Mutating a minibinder against bacterial ribosomal protein uS15

The target was the bacterial small ribosomal subunit protein uS15.

Target sequence: MIKEQKKITEEFKHHPTDSGSTEVQIIALTDRIAQLNEHAKTNKKDYSSKFGLLKMVSKRRKLIKYLKNNNQAAYSSLLPKIGLKK

Starting binder sequence: DDDDDDAEEIEEIIARLERIAKKFGIKKKFIKEIKAAAVNLLEKLFDADDDDDDIEEAARALIRSAASFFRRNGGDRDSLDDFINLLLEALIN

Co-folded model of the target and the binder:
Amino acid sequence: MIKEQKKITEEFKHHPTDSGSTEVQIIALTDRIAQLNEHAKTNKKDYSSKFGLLKMVSKRRKLIKYLKNNNQAAYSSLLPKIGLKK
Amino acid sequence: DDDDDDAEEIEEIIARLERIAKKFGIKKKFIKEIKAAAVNLLEKLFDADDDDDDIEEAARALIRSAASFFRRNGGDRDSLDDFINLLLEALIN
């Protein structure tokens, strides 16, 4: 997943300098969520990390919903590639 | 785009949380309280306009609800931490 993230990001860029598109933000958040989730599993008493994880999941959910409403083709293509349908 | 999909997702998560609570032996009265706190947190997580402080406050309320049960029923801290982590993982996944 993580080593594929750069490849997936390039696939969904609208232009070469695109660093802020909805798809790019979703992919970046997915990587950060995976990293923080591994930390949280190892550190059961670190509730601050768990709160941060919840906040990032909420932000990614908002972006996914925006993408679904505004570009359903990209939505359908992106979600399986970041593992959300499985 | 359907808000009904959000409601179905919330109901699935709540059902999962209830099963977790029953496996930990949490009584029906306290399951109701934990579910109410979890619904409030899920509504914050799914609401596009909520800020990060509201999410953290709701998560702390859920933790307090779970902690209240464990203190009254003699549960140890590791069991509480395990329960809380399972609840939070169900919210994330």

All structures and binding changes described here came from a computational model's assessment of predicted interfaces, not from measurements.

The first mutant, p.Asp81Leu/p.Glu89Gln, improved the modelled interface relative to the starting binder. Both positions lay in the binder's fourth helix. Asp81 had formed a salt bridge with target Lys45 and a hydrogen bond with target Tyr47, whereas Leu81 rested against those residues and Lys44. Lysine has a long hydrocarbon stem beneath its charged tip, so a lysine-rich patch can suit a nonpolar partner. Glu89 had only grazed target Lys41, while Gln89 lay against it and hydrogen-bonded to target Asn37. Binder Leu88 also gained contact with target Leu53. Either mutation could have supplied the benefit, and the pair became the working design.

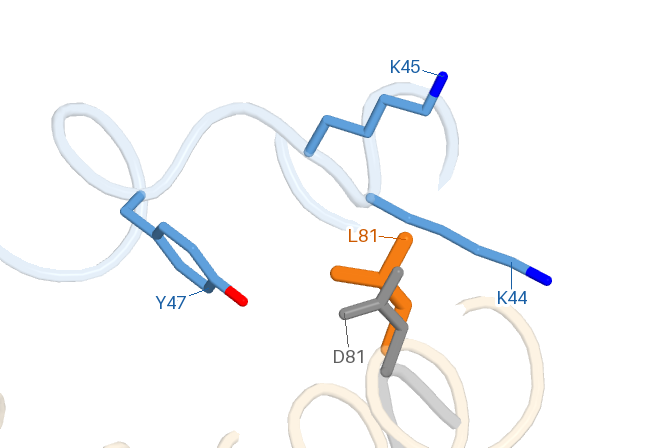
Close-up of p.Asp81Leu with target Lys44, Lys45 and Tyr47, showing the old side chain in gray, the new one in orange and the target's residues in blue. Throughout, dashed lines are the polar contacts of just the one model drawn; the text goes by what most predictions agree on, which may be fewer bonds.

In the binder's second helix, p.Leu41Gln/p.Phe46Ile was predicted to be severely damaging. Leu41 had lightly brushed target Leu54, and Phe46 had lain against target Arg61. The mutant could not be placed reliably on the target, so its contacts were unknown. Losing an aromatic face beside arginine may have been costly, as may putting a polar amide in place of leucine, but the two were not separated. Both original residues stayed.

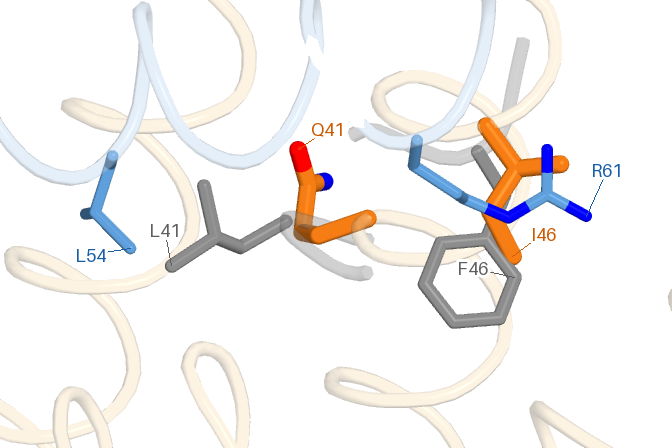
Close-up of p.Leu41Gln/p.Phe46Ile with target Leu54 and Arg61.

With p.Asn85Gln/p.Leu88Phe, in the fourth helix, the modelled interaction got stronger. Asn85 had touched target Lys44 and hydrogen-bonded to target Lys50. The longer Gln85 kept that bond and reached the backbone of target Ala40. Phe88 retained the leucine's contacts with target Lys50 and Leu54, though not Leu53. Elsewhere, binder Leu41 settled against target Leu54, while binder Leu81 lost touch with target Lys44. A broad ring plausibly suited this largely nonpolar patch, although the glutamine's reach may also have contributed. Both mutations were carried forward.

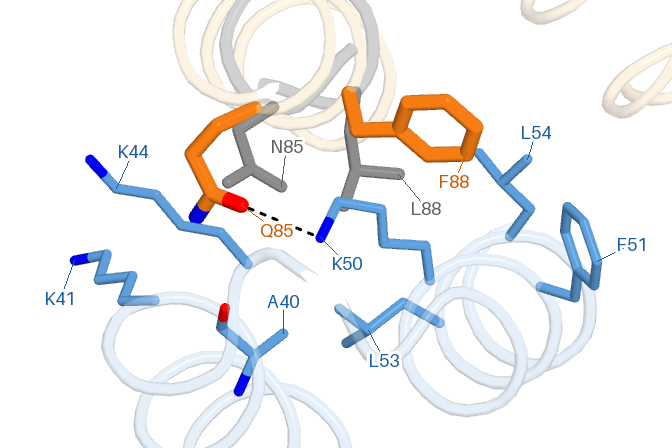
Close-up of p.Asn85Gln/p.Leu88Phe with target Ala40, Lys44, Lys50, Leu53 and Leu54 among the residues drawn.

The mutation p.Asp49Glu left the modelled interface essentially unchanged. Position 49 lay in the loop between the binder's second and third helices, and neither acid made a lasting contact with the target. The extra methylene group apparently offered nothing, and Asp49 was retained.

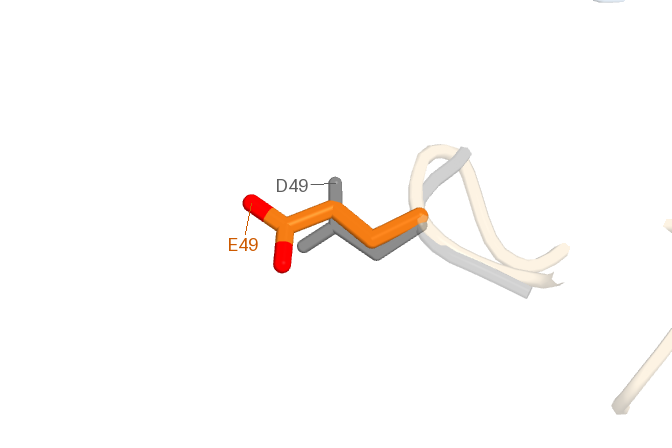
Close-up of p.Asp49Glu, with no target residue near enough to be drawn.

The combination p.Asp49Glu/p.Ile63Val/p.Asp76Ser was computed to be neutral. Loop positions 49 and 76 did not engage the target before or after mutation. In the third helix, Ile63 had touched both target Tyr47 and Phe51, while the shorter valine reached only Tyr47. Binder Leu81 also lost its contact with that tyrosine. These losses carried no evident cost, but the mutant offered no gain and was set aside.

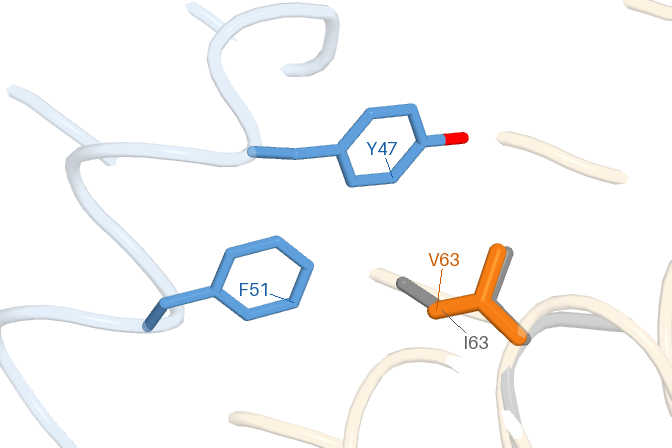
Close-up of p.Ile63Val with target Tyr47 and Phe51.

In the first helix, p.Leu17Ile was computed to be favorable. Neither side chain made a persistent contact with the target, and the only new contact was a distant one, with binder Leu81 returning to target Lys44. Moving the side chain's branch point may have adjusted how the binder's helices fitted together, but the contacts did not establish a cause. Ile17 joined the working design.

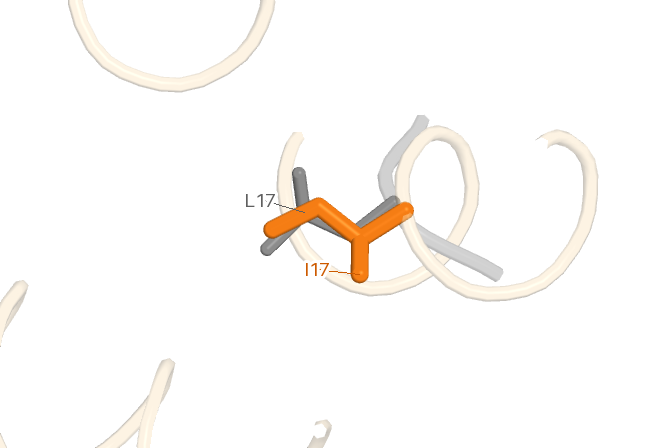
Close-up of p.Leu17Ile, with no target residue within drawing range.

The mutant p.Leu45Ile/p.Ala48Pro/p.Asp50Pro was predicted to be advantageous. In the second helix, Ile45 preserved the leucine's contact with target Leu54 and its backbone hydrogen bond to target Ser58, and it also nestled against that serine. In the following loop, Ala48 and Asp50 had each made a backbone hydrogen bond to target Lys62. The prolines gave these up and only skimmed Lys62, with Pro50 also grazing Ser58. Meanwhile, binder Ile55 came to rest against target Leu54 and Lys55. Proline restricts backbone motion, so a stiffer loop may have positioned the neighboring helix better. All three mutations were kept.

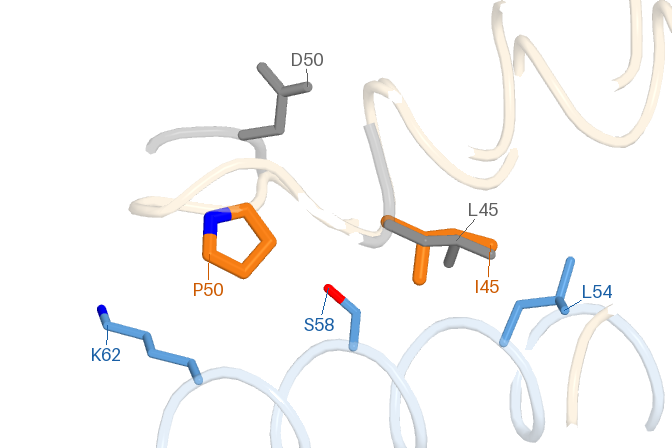
Close-up of p.Leu45Ile and p.Asp50Pro with target Leu54, Ser58 and Lys62.

In the third helix, p.Ala61Gly/p.Ile63Val made little difference to the modelled interaction. Position 61 had no regular contact with the target as either residue, and Val63 again kept target Tyr47 while losing Phe51. Glycine generally destabilizes helices, though no penalty was apparent here. The working design stayed as it was.

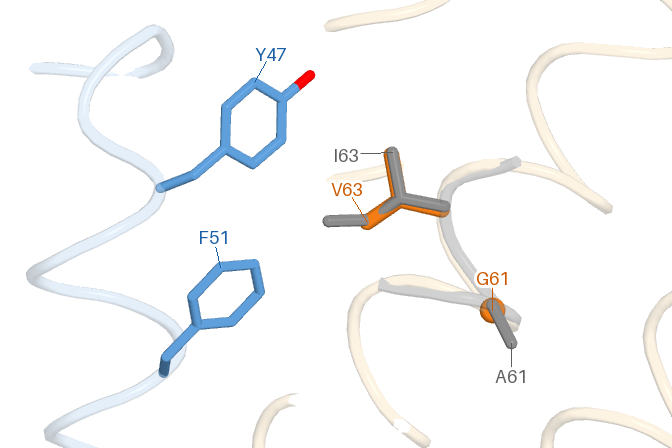
Close-up of p.Ala61Gly/p.Ile63Val with target Tyr47 and Phe51.

The mutation p.Arg60Lys, also in the third helix, was predicted to be tolerated, without benefit. Both binder side chains lay against target Phe51. Each offers a long hydrocarbon stem and a positive tip to an aromatic ring, which probably made them interchangeable here. Arg60 remained.

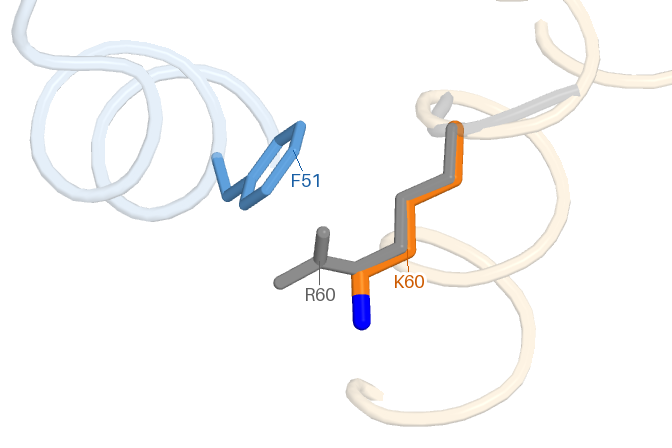
Close-up of p.Arg60Lys with target Phe51.

In the fourth helix, p.Leu86Ala was expected neither to help nor to hurt. Despite lying between interface residues, position 86 did not engage the target as leucine or alanine. Successive residues in a helix point in different directions, so closeness in sequence need not mean a shared role. Leu86 was retained.

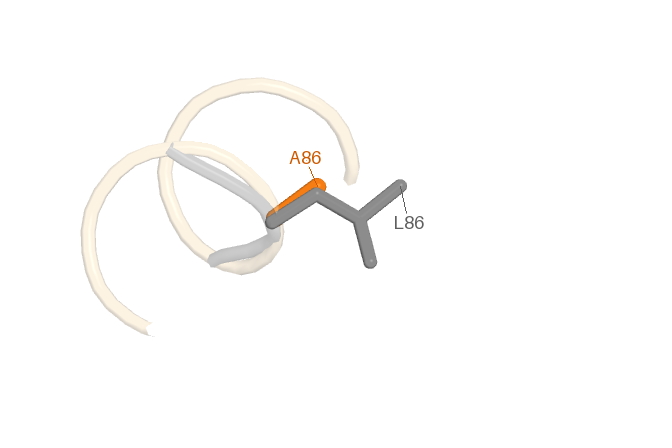
Close-up of p.Leu86Ala, with no target residue close enough to appear.

Tried on the current working design, p.Asp49Glu was again computed to be neutral. In the loop that now held the prolines, Asp49 formed a salt bridge with target Lys62, and Glu49 did the same. The flexible lysine could apparently meet an acid of either length, and the mutation was not adopted.

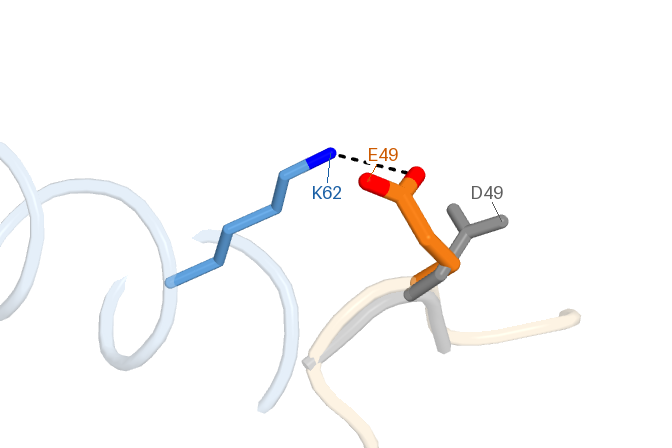
Close-up of p.Asp49Glu with target Lys62.

With p.Glu33Lys/p.Arg77Glu/p.Gln85Ser, the modelled interface held about level. Position 33, in the second helix, stayed out of contact with the target. In the fourth helix, Arg77 had placed a positive charge near target Lys45, and Glu77 removed that pairing without forming a salt bridge. Ser85 lost the glutamine's hydrogen bond to target Lys50 and touched target Lys44 instead. Relieved repulsion might have offset the lost bond, or neither may have mattered much. None of the three was kept.

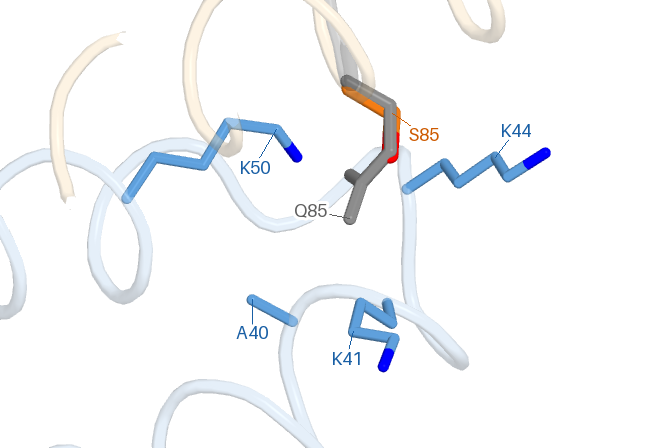
Close-up of p.Gln85Ser with target Ala40, Lys41, Lys44 and Lys50.

The mutant p.Ile26Met/p.Ile63Val/p.Ser65Val was predicted to be tolerated but no stronger. Loop position 26 and third-helix position 65 made no sustained target contact in either form, so their new side chains had little direct means of affecting the interface. Val63 once more touched target Tyr47 without reaching Phe51. The working design was unchanged.

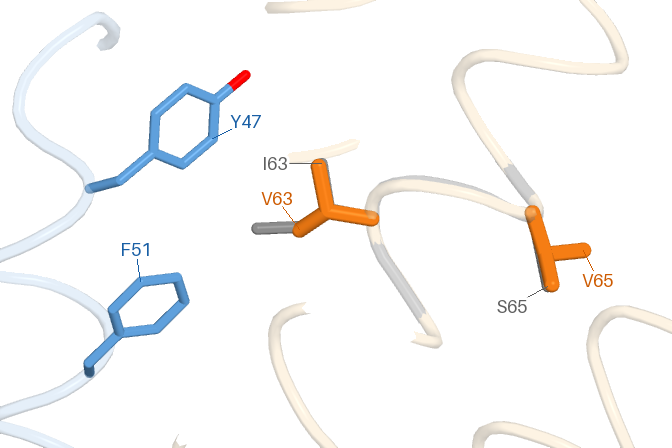
Close-up of p.Ile63Val and p.Ser65Val with target Tyr47 and Phe51.

Under p.Pro50Asp, which restored the original loop residue, the modelled interaction got weaker. Pro50 had only light contact with target Ser58 and Lys62, and the aspartate had none that lasted. Binder Ile55 also lost its hold on target Leu54 and Lys55, the same contacts that had appeared with the prolines. This single reversion showed that Pro50 contributed in its own right, probably by shaping the loop and seating the third helix. An acid was thus not automatically preferable near a lysine, and Pro50 stayed.

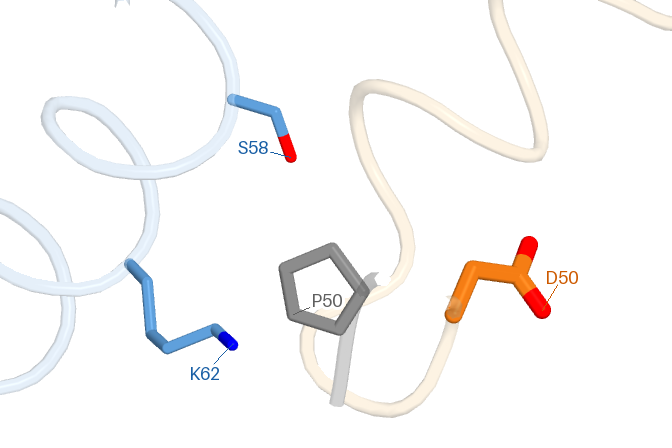
Close-up of p.Pro50Asp with target Ser58 and Lys62.

With p.Glu9Tyr/p.Glu56Phe, the modelled interface deteriorated sharply. Glu9, in the first helix, had formed a salt bridge with target Arg61, whereas Tyr9 found no stable partner. Glu56, in the third helix, had lain against target Phe51 while pairing with target Lys55, and Phe56 kept only the ring contact. Binder Asp52 picked up a salt bridge to Lys55, but binder Ile55 lost contact with that lysine and binder Leu81 with target Lys44. Removing well-placed acids from a positively charged interface was a likely cause, although the blame could not be assigned to either site. The mutant was discarded.

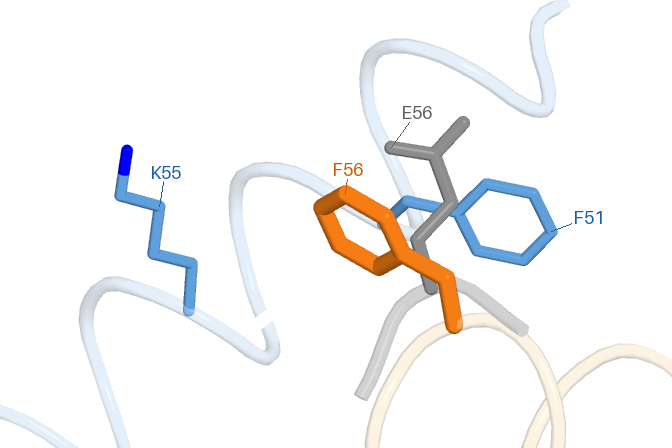
Close-up of p.Glu56Phe with target Phe51 and Lys55.

The pair p.Ile63Val/p.Asn73Lys, both in the third helix, had no appreciable effect on the modelled interaction. Position 73 stayed clear of the target, so the added positive charge met no obvious opposition. Val63 again retained target Tyr47 and gave up Phe51, suggesting that the latter contact was dispensable at this position. Neither mutation was carried forward.

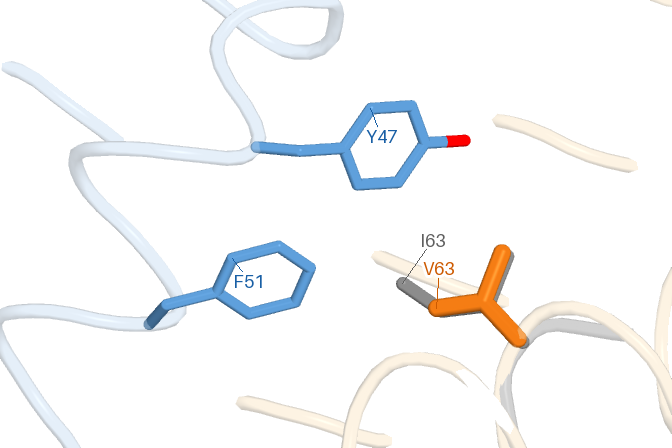
Close-up of p.Ile63Val with target Tyr47 and Phe51.

In the same helix, p.Glu56Asp/p.Ala59Gly was computed to be about as favorable as the working design. Asp56 lost the glutamate's contact with target Phe51 but maintained the salt bridge to target Lys55. Gly59 only grazed Phe51, against which the alanine had rested. Set beside the Phe56 mutant, this suggested that charge mattered more than ring contact at position 56, though each mutant carried a second change. The working design was retained.

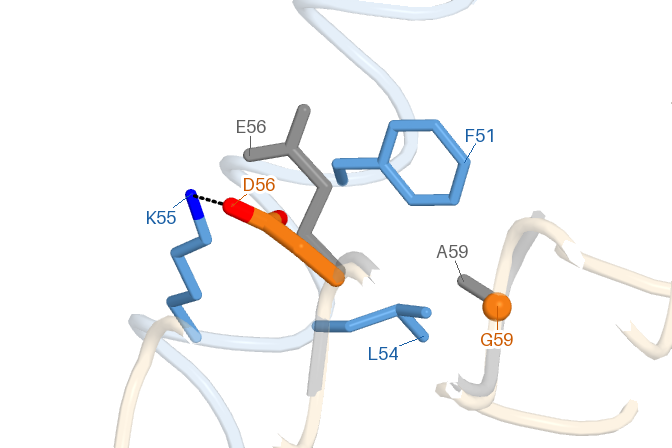
Close-up of p.Glu56Asp/p.Ala59Gly with target Phe51, Leu54 and Lys55.

The best design overall carried p.Leu17Ile/p.Leu45Ile/p.Ala48Pro/p.Asp50Pro/p.Asp81Leu/p.Asn85Gln/p.Leu88Phe/p.Glu89Gln. It was computed to be far more favorable than the starting binder, and its interface was predicted with confidence.

Final binder sequence: DDDDDDAEEIEEIIARIERIAKKFGIKKKFIKEIKAAAVNLLEKIFDPDPDDDDIEEAARALIRSAASFFRRNGGDRDSLLDFIQLLFQALIN

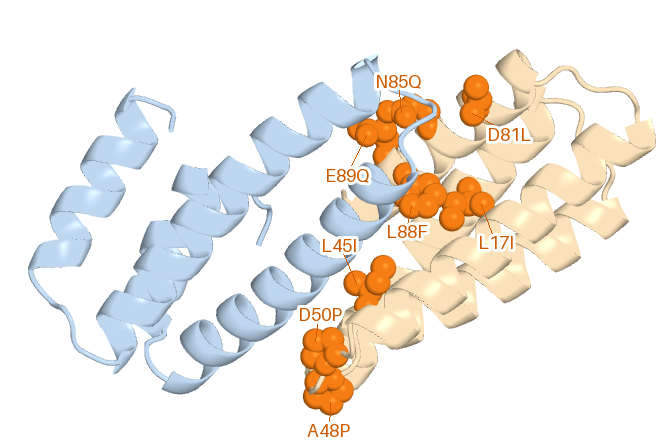
The whole final complex, with the target in pale blue, the binder in pale orange and the side chains that differ from the start as orange spheres.

Taken together, the predictions favored nonpolar cover for the target's Tyr47, Phe51, Leu53, Leu54 and Val57 and for the stems of nearby lysines. Binder Leu41, Ile45, Ile55 and Phe88 converged on target Leu54, while binder Leu81, Ile84 and Ile63 covered target Tyr47, and binder Ile92 met target Leu53 and Val57. Alongside these, binder Gln85 and Gln89 supplied hydrogen bonds to target Lys50 and Asn37, although serine at 85 was tolerated in combination.

Around this patch, the predictions favored keeping acids opposite the target's basic residues. Binder Asp2 paired with target Lys68, Asp6 with Arg61 and Lys65, Glu9 with Arg61, Asp49 with Lys62, Glu56 with Lys55, and Asp82 with Lys44. Either acid served at 49 and 56. Away from the main contacts, the predictions favored proline at binder position 50 and isoleucine at 17, while modest trimming around target Phe51 made little difference. The changes to avoid were returning Pro50 to aspartate, replacing Glu9 and Glu56 together with aromatic residues, and exchanging Leu41 and Phe46 together for glutamine and isoleucine.